# Editing a minibinder against a phage tail protein

The target is a phage tail protein from Oscillospiraceae, possibly a single domain of it.

Target sequence: MEKVKSSKSAVLLNVGTAESPDYKRIGKGVTSLPISYNPKTTTETYVDEDNATTSVDSYEISSDIEQTAIKDDPIFDYVDGIRRGLKTGSDCETTAVLVDIYNMTISSGSGTGKGQKFNATVTVSDFELSGGEIAKIKYKIGFNGDPTEVTVNIANGAITVGTASETE

Starting design: GKKKYKLIVMVDPLEGEDGEDYYLFTFYFFDNDILLAEYEVITKSEKKALKKVLKYLKKELGVDEDEIEIEVEDDEDAKNFDFNVDNL

Here is the predicted structure of the unmutated complex.
């Protein structure tokens, strides 16, 4: 029986530091995590042509996330720390990895795949308190600049990010 | 009866190098909407995945399997699995 693979991606957020990264997957109980690529285009009609030409100049990649406030969730603790501290500038910056889970190479119950590591900005917009209900936090991850390639490993109950060897 | 804990599972289908179907099972372990643990395992079957996460929860948190209610995410890939503790 041939199964149709789901086109799923994961967002891993560095909740540690640049020197001691700690990547955690966003999406506790989430069935989808939209990533918006927002292409910027240029449309031109050349002097000797009747029809326009469209080209893609760049992308503005982001993800808008609404998450339930969950005690001891490392993603929530990180994002809520930005909110509570009213952090600005570089204090809202980290790294994030986009990885297509469906493209991983699987061997003996472990998986390895390539991911795209971006500089990332975490922008907290809302913290919603509902009487008697669990609080929600809204934030955006901006994926900045050009990514670098990294290795993503899944083994022993954890997802880890390895640094790709740089070729000189 | 009511269970004290909830274990939520998400499934991501994968293809192994041997051409066989594998799955990434992601388990989220809750006590009254408080997340206490996350556990990821790649394996071919839901029975093996469930055995691994229950062993982990017992060892690390002292939680017995009869205290856990299992809920599968509303996900087409996960709906075809039977995560039943009684079948282990």

This 88-residue minibinder starts without a well-defined position on the target. All structures and binding outcomes here are computed, and none has been measured.

## 1. V11→Y/G16→L

How is V11→Y/G16→L predicted to fare against the starting design?

Result: Worse. Binder strand 1 gains an aromatic ring and a loop trades flexible glycine for leucine. Neither design docks reliably, so contacts cannot explain the difference.

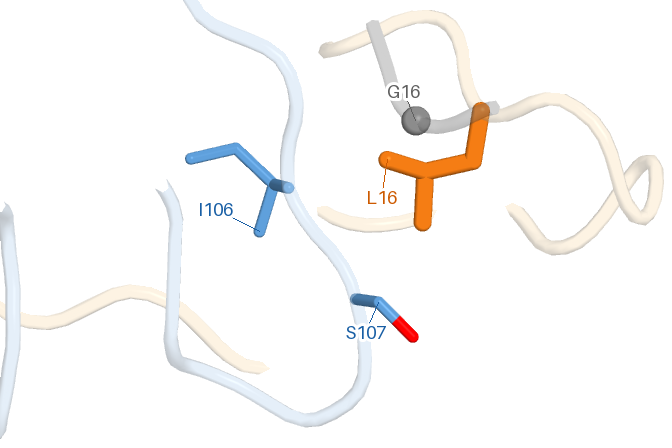
G16→L with target I106 and S107; in close-ups, old side chains are gray, new ones orange and target residues blue. Each close-up shows one of several predicted models, with close polar atoms joined by dashes; the text goes by what most predictions agree on, which may be fewer bonds.

## 2. L14→M/E17→N/L24→T

Is L14→M/E17→N/L24→T a stronger, weaker or unchanged binder in the prediction?

Result: Weaker. The binder's loop gains a flexible methionine and loses a charge, while strand 2 becomes more polar. Placement remains uncertain, leaving no contacts to interpret.

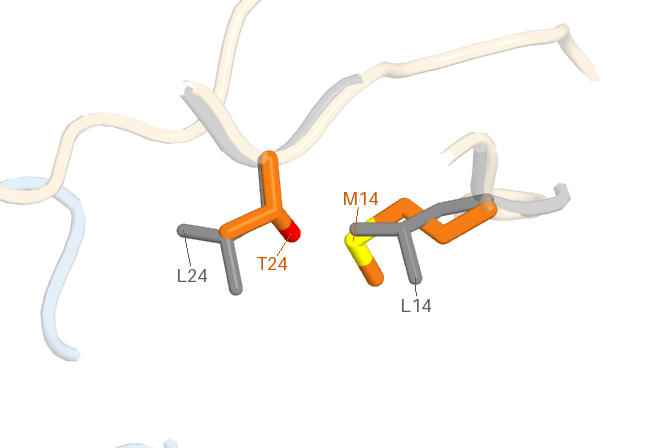
L24→T and L14→M, with the old binder laid onto the new pose and no target residue close enough to draw.

## 3. Y23→L/Y39→F

Is Y23→L/Y39→F expected to bind better, worse or the same?

Result: Worse. Binder strands 2 and 3 each lose a tyrosine hydroxyl, and strand 2 also loses the ring. No dependable interface emerges to suggest why this hurts.

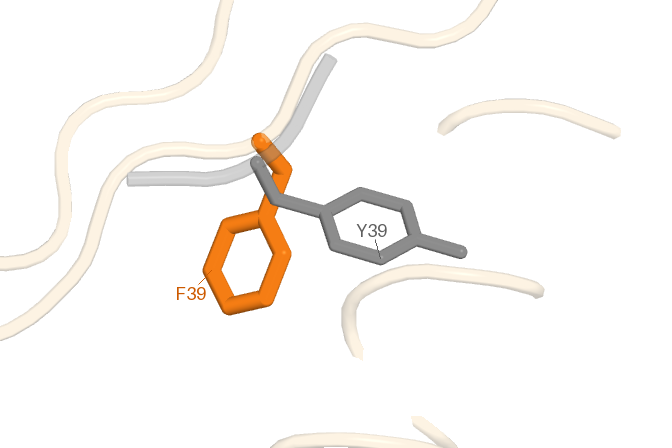
Y39→F, with the old binder laid onto the new pose and no target residue close enough to draw.

## 4. P13→A/Y22→K

How would P13→A/Y22→K change the modelled interaction?

Result: It would weaken it. Binder strand 1 loses a rigid proline, and a loop aromatic becomes positively charged. With docking still unresolved, the cause is unclear and the starting design remains the running best.

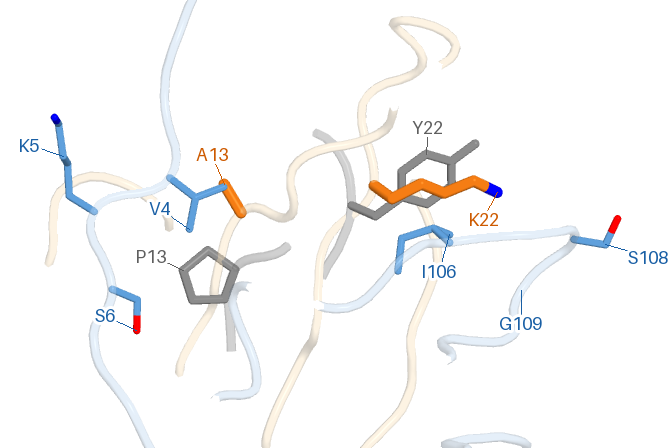
Y22→K and P13→A with target V4, K5, S6, I106, S108 and G109.

## 5. L35→Y/E40→F

How does L35→Y/E40→F compare with the running best in predicted binding?

Result: It fares better, and both edits carry forward. A defined pose appears, with binder strand 3 against the target. Y35 lies against target K28, D72, D73 and P74 and forms a backbone hydrogen bond with target K71. F40 rests on target R25, G157, A158 and I159, with a backbone bond to G157.

Phenylalanine plausibly suits this largely nonpolar patch better than charged glutamate, while tyrosine suits more polar surroundings. Their separate contributions are unknown.

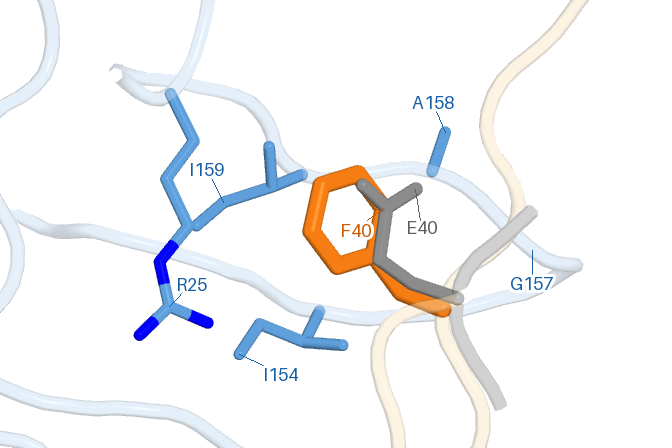
E40→F with target R25, I154, G157, A158 and I159.

## 6. P13→Q/Y28→W/F40→Q

Does P13→Q/Y28→W/F40→Q make a stronger, weaker or unchanged predicted binder?

Result: Weaker. The pose becomes uncertain. In the running best, binder P13 has no lasting contact and Y28, on strand 2, leans on target K28. Replacing the F40 ring with polar glutamine may undo an anchor, though the other edits could contribute.

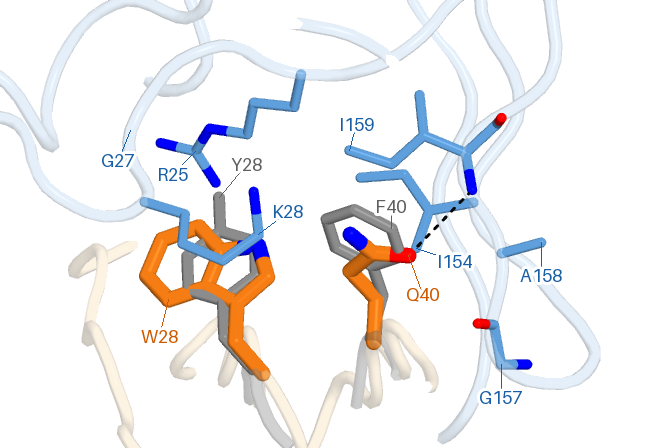
F40→Q and Y28→W with target R25, G27, K28, I154, G157 and I159.

## 7. L14→Y/E73→Y

Is computed binding better, worse or the same with L14→Y/E73→Y?

Result: Far worse. These loop edits leave the binder without a reliable placement. Its L14 sits against target I101 and I106 in the running best, while its E73 only grazes target V30. Tyrosine may be too bulky or polar for the isoleucine patch.

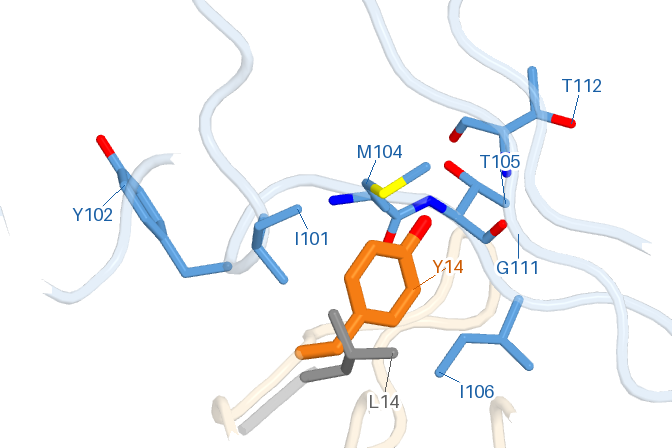
L14→Y, laid onto the earlier design's pose, with target I101, Y102, M104 and I106.

## 8. E15→K/F30→L

What would E15→K/F30→L do to the predicted interaction?

Result: It would strengthen it, and both edits are kept. Binder loop position 15 brushes target M104 and I106 with either charge. On strand 2, L30 only skims target K28 and I70, where F30 rested against I70. Binder E38 also loses its salt bridge to target K28. These contacts do not explain the gain.

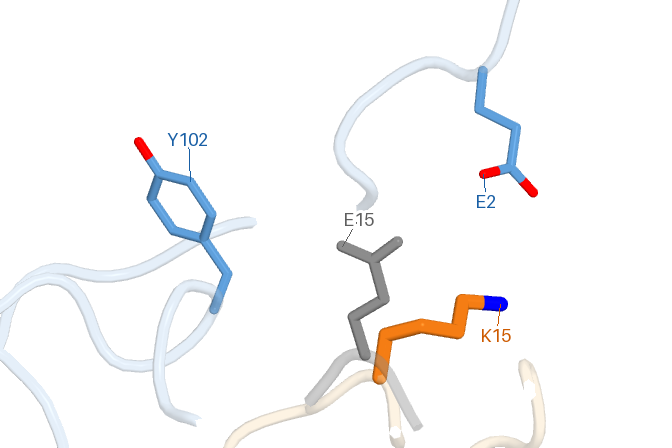
E15→K with target E2 and Y102.

## 9. D12→A/F40→A

How is D12→A/F40→A expected to fare against the running best?

Result: Worse. On binder strand 1, position 12 gives up a salt bridge to target R25 and contact with I101, merely brushing target S7 and K8. A40 keeps the backbone bond to target G157, but its packing shrinks to I159.

Lost charge pairing and nonpolar coverage probably outweigh the new contacts, binder P13 against target K8 and binder E76 bridging to target K5.

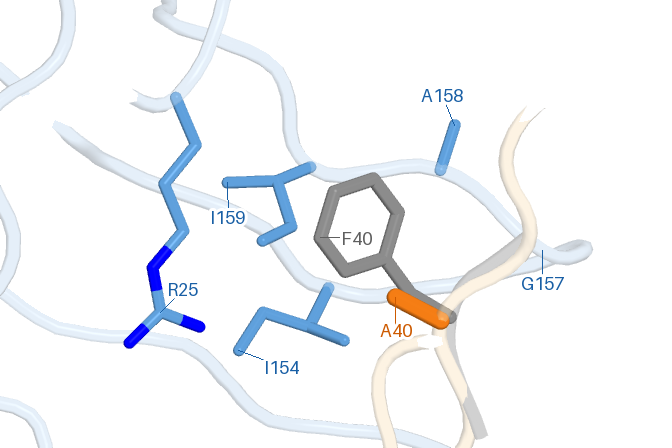
F40→A with target R25, I154, G157, A158 and I159.

## 10. L24→V/I42→T/D77→W

Is L24→V/I42→T/D77→W modelled as a stronger, weaker or unchanged binder?

Result: Much weaker, with no settled pose. In the running best, binder L24 and I42, on strands 2 and 3, together cover target I101, I106 and I154. Shorter valine and polar threonine may fill this hydrophobic patch poorly. Tryptophan also removes the loop charge that pairs binder D77 with target K8.

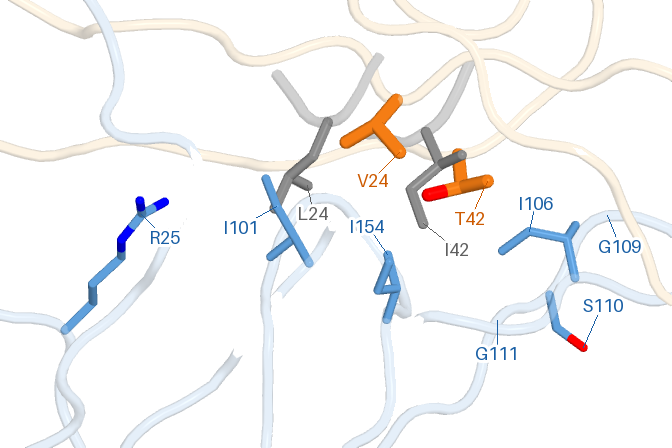
I42→T and L24→V with target R25, I101, I106 and I154.

## 11. L24→E/Y35→F/D75→N

Does L24→E/Y35→F/D75→N bind better, worse or the same in the prediction?

Result: Far worse. Docking becomes unreliable. Glutamate puts a charge where binder L24 meets target I101 and I154, a likely cost. Binder position 35 also loses its hydroxyl beside target K28, D72 and D73, and loop position 75 loses the charge that pairs with target K8.

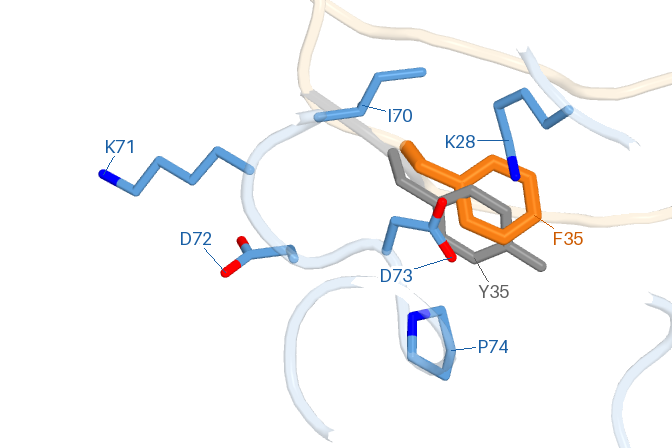
Y35→F, laid onto the earlier design's pose, with target K28, K71, D72, D73 and P74.

## 12. E73→M/D77→F

How would E73→M/D77→F alter the computed interaction?

Result: It would strengthen it, so both loop edits stay. Binder position 73 trades a hydrogen bond to the backbone of target G29 for light contact with G27, G29 and V30. Position 77 trades its salt bridge to target K8 for packing against K5.

Binder M10 and Y28 now engage target R25, and binder Y56 meets target N156, while Y39 and F40 lose packing against target G157. The gain may reflect this wider adjustment.

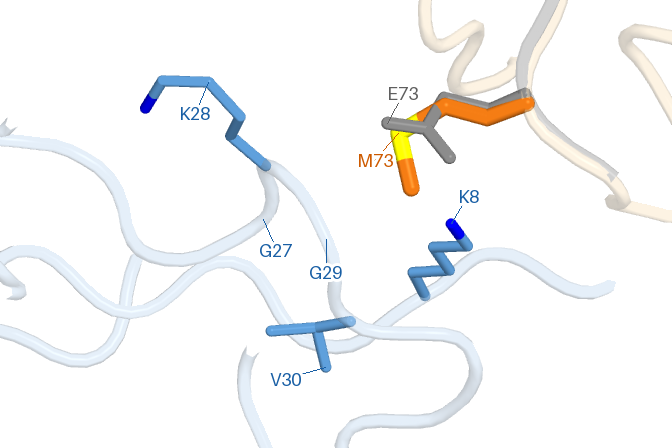
E73→M with target K8, G27, K28, G29 and V30.

## 13. P13→Y/K15→A/Y35→D

How does P13→Y/K15→A/Y35→D fare in predicted binding?

Result: Worse. Binder Y13 reaches target K5, where proline only grazed target I101 and Y102. Binder K15 by now has packing and a backbone bond with target Y102, and alanine loses both.

D35 keeps the backbone bond to target K71 and bridges to K28, but loses contact with D72 and P74 and sits close to negatively charged D73. Repulsion and reduced packing may offset the new salt bridge.

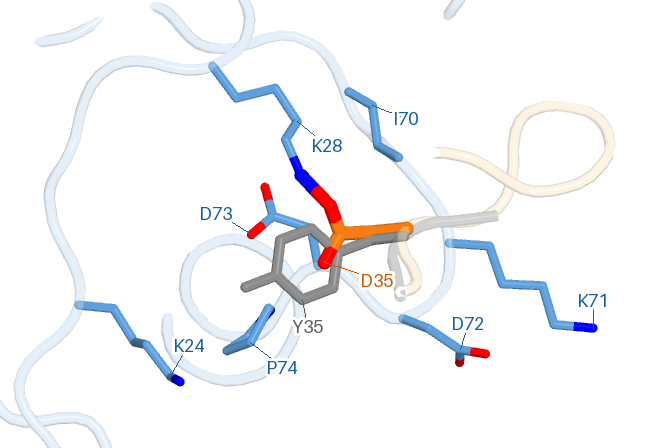
Y35→D with target K28, K71, D72, D73 and P74.

## 14. I8→S/Y28→W/I34→S

Is I8→S/Y28→W/I34→S a stronger, weaker or unchanged binder by prediction?

Result: Stronger, and all three edits are retained. On binder strand 1, S8 hydrogen-bonds to target K28, where isoleucine had no steady partner. W28 loses tyrosine's bond to the backbone of target R25 but spreads across R25, G27 and K28. On strand 3, S34 keeps contact with target K71 and releases D72.

A small polar group and a broad ring plausibly complement the lysine's charged tip and nonpolar stem. Tryptophan's presence here also shows that it can be accommodated, despite variant 6.

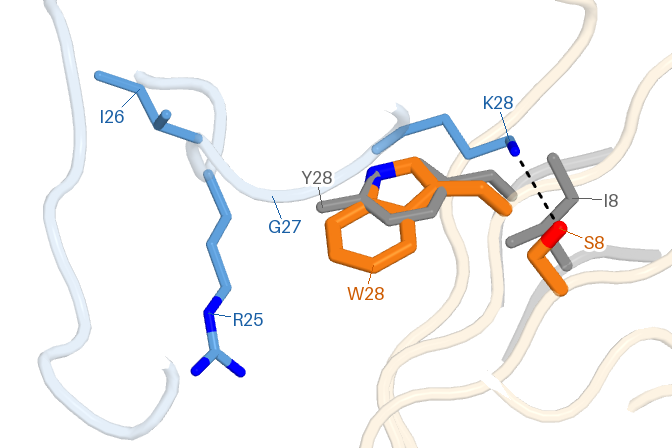
Y28→W and I8→S with target R25, I26, G27 and K28.

## 15. S34→D/I42→F

Is S34→D/I42→F expected to bind better, worse or the same?

Result: Worse. Binder D34 bridges to target K71 but brings like charge near target D72. F42 extends beyond target I106 and I154 to M104, S110 and G111, while binder L24 loses contact with I154. Repulsion, or a ring crowding its neighbour, may cancel the added contacts.

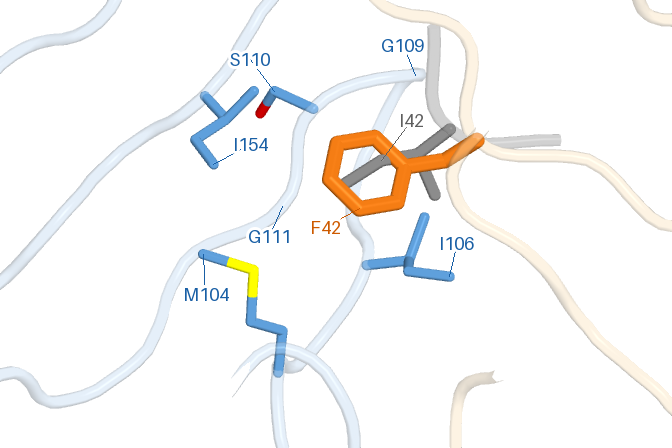
I42→F with target M104, I106, S110, G111 and I154.

## 16. Y56→L/L61→Y/F77→N

What would Y56→L/L61→Y/F77→N do to the modelled interaction?

Result: It would strengthen it, and all three edits carry forward. None of the replaced residues holds a steady contact at this stage. On the binder's helix, L56 just reaches target N156 and G157, and Y61 stays clear. Loop N77 brushes target K8.

The benefit may be indirect: binder D12 gains a salt bridge to target K8, binder E38 bonds to the backbone of target R25, and binder M73 settles against target K28. Binder W28 and F40 each give up some packing.

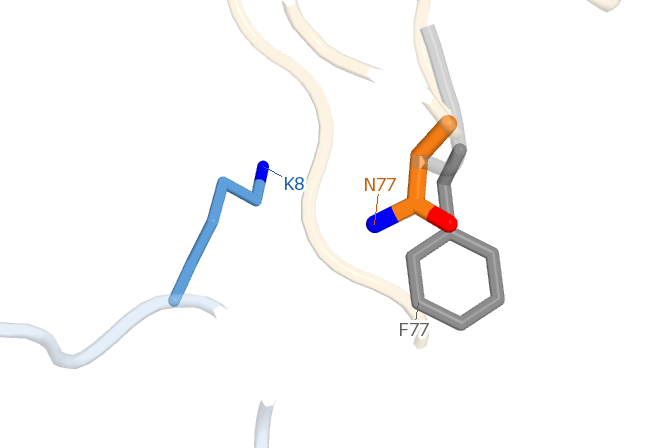
F77→N with target K8.

## 17. L24→F/M73→I

How is L24→F/M73→I predicted to fare against the running best?

Result: Worse. Binder F24 meets target I101 and I154 as leucine does, while I73 only grazes target K28, which methionine lies against. Despite gains elsewhere, the binder's D12 bridge to target K8, M10 packing against target R25 and K15 packing against target Y102 disappear. The larger ring or shorter isoleucine may shift the fit.

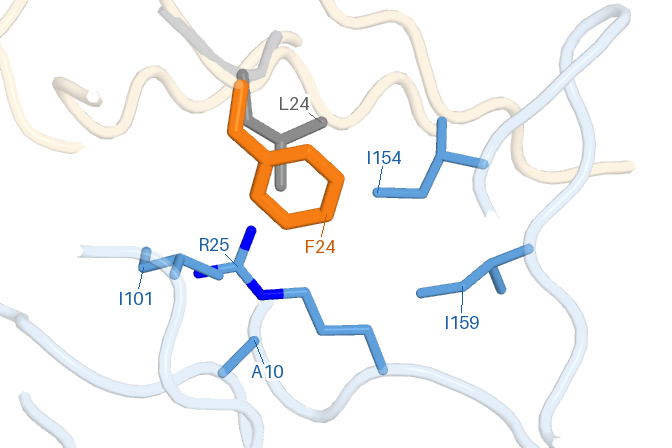
L24→F with target A10, R25, I101, I154 and I159.

## What this target wants from a binder

The overall best is variant 16, with a confidently modelled interface and far better predicted binding than the start.

Final design: GKKKYKLSVMVDPLKGEDGEDYYLFTFWFLDNDSYLAEYFVITKSEKKALKKVLKLLKKEYGVDEDEIEIEVMDDENAKNFDFNVDNL

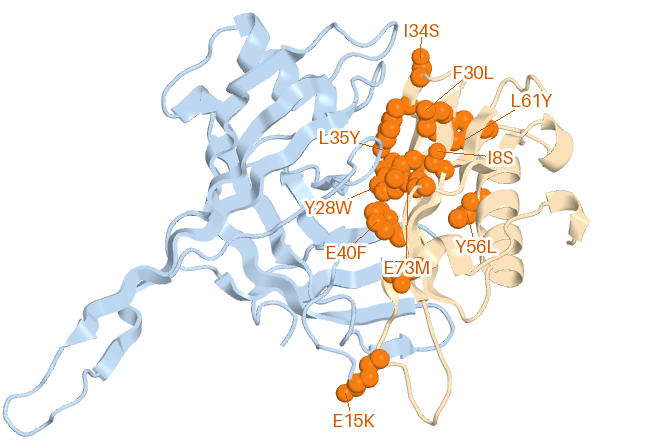
The whole final complex, with the target pale blue, the binder pale orange and side chains that differ from the start as orange spheres.

Every variant combines edits, so preferences at individual positions are inferences. The predictions favor aromatic anchors on binder strand 3: F40 over target R25, I154, A158 and I159, and Y35 over target D72, D73 and P74. These also make backbone bonds to target G157 and K71, respectively.

They favor medium-sized aliphatic side chains at binder L14, L24 and I42, covering target I101, I106 and I154. Acidic binder D12, E71 and D75 pair with target K8, R25 and K28. Binder S8, W28, L30 and M73 gather around target K28, and binder K15 holds target Y102.

The predictions argue against shrinking F40 or making it polar, putting aromatic or polar groups at binder positions 14, 24 and 42, and placing aspartate at binder 34 or 35 beside target D72 and D73. An extra salt bridge or wider contact does not by itself ensure better predicted binding.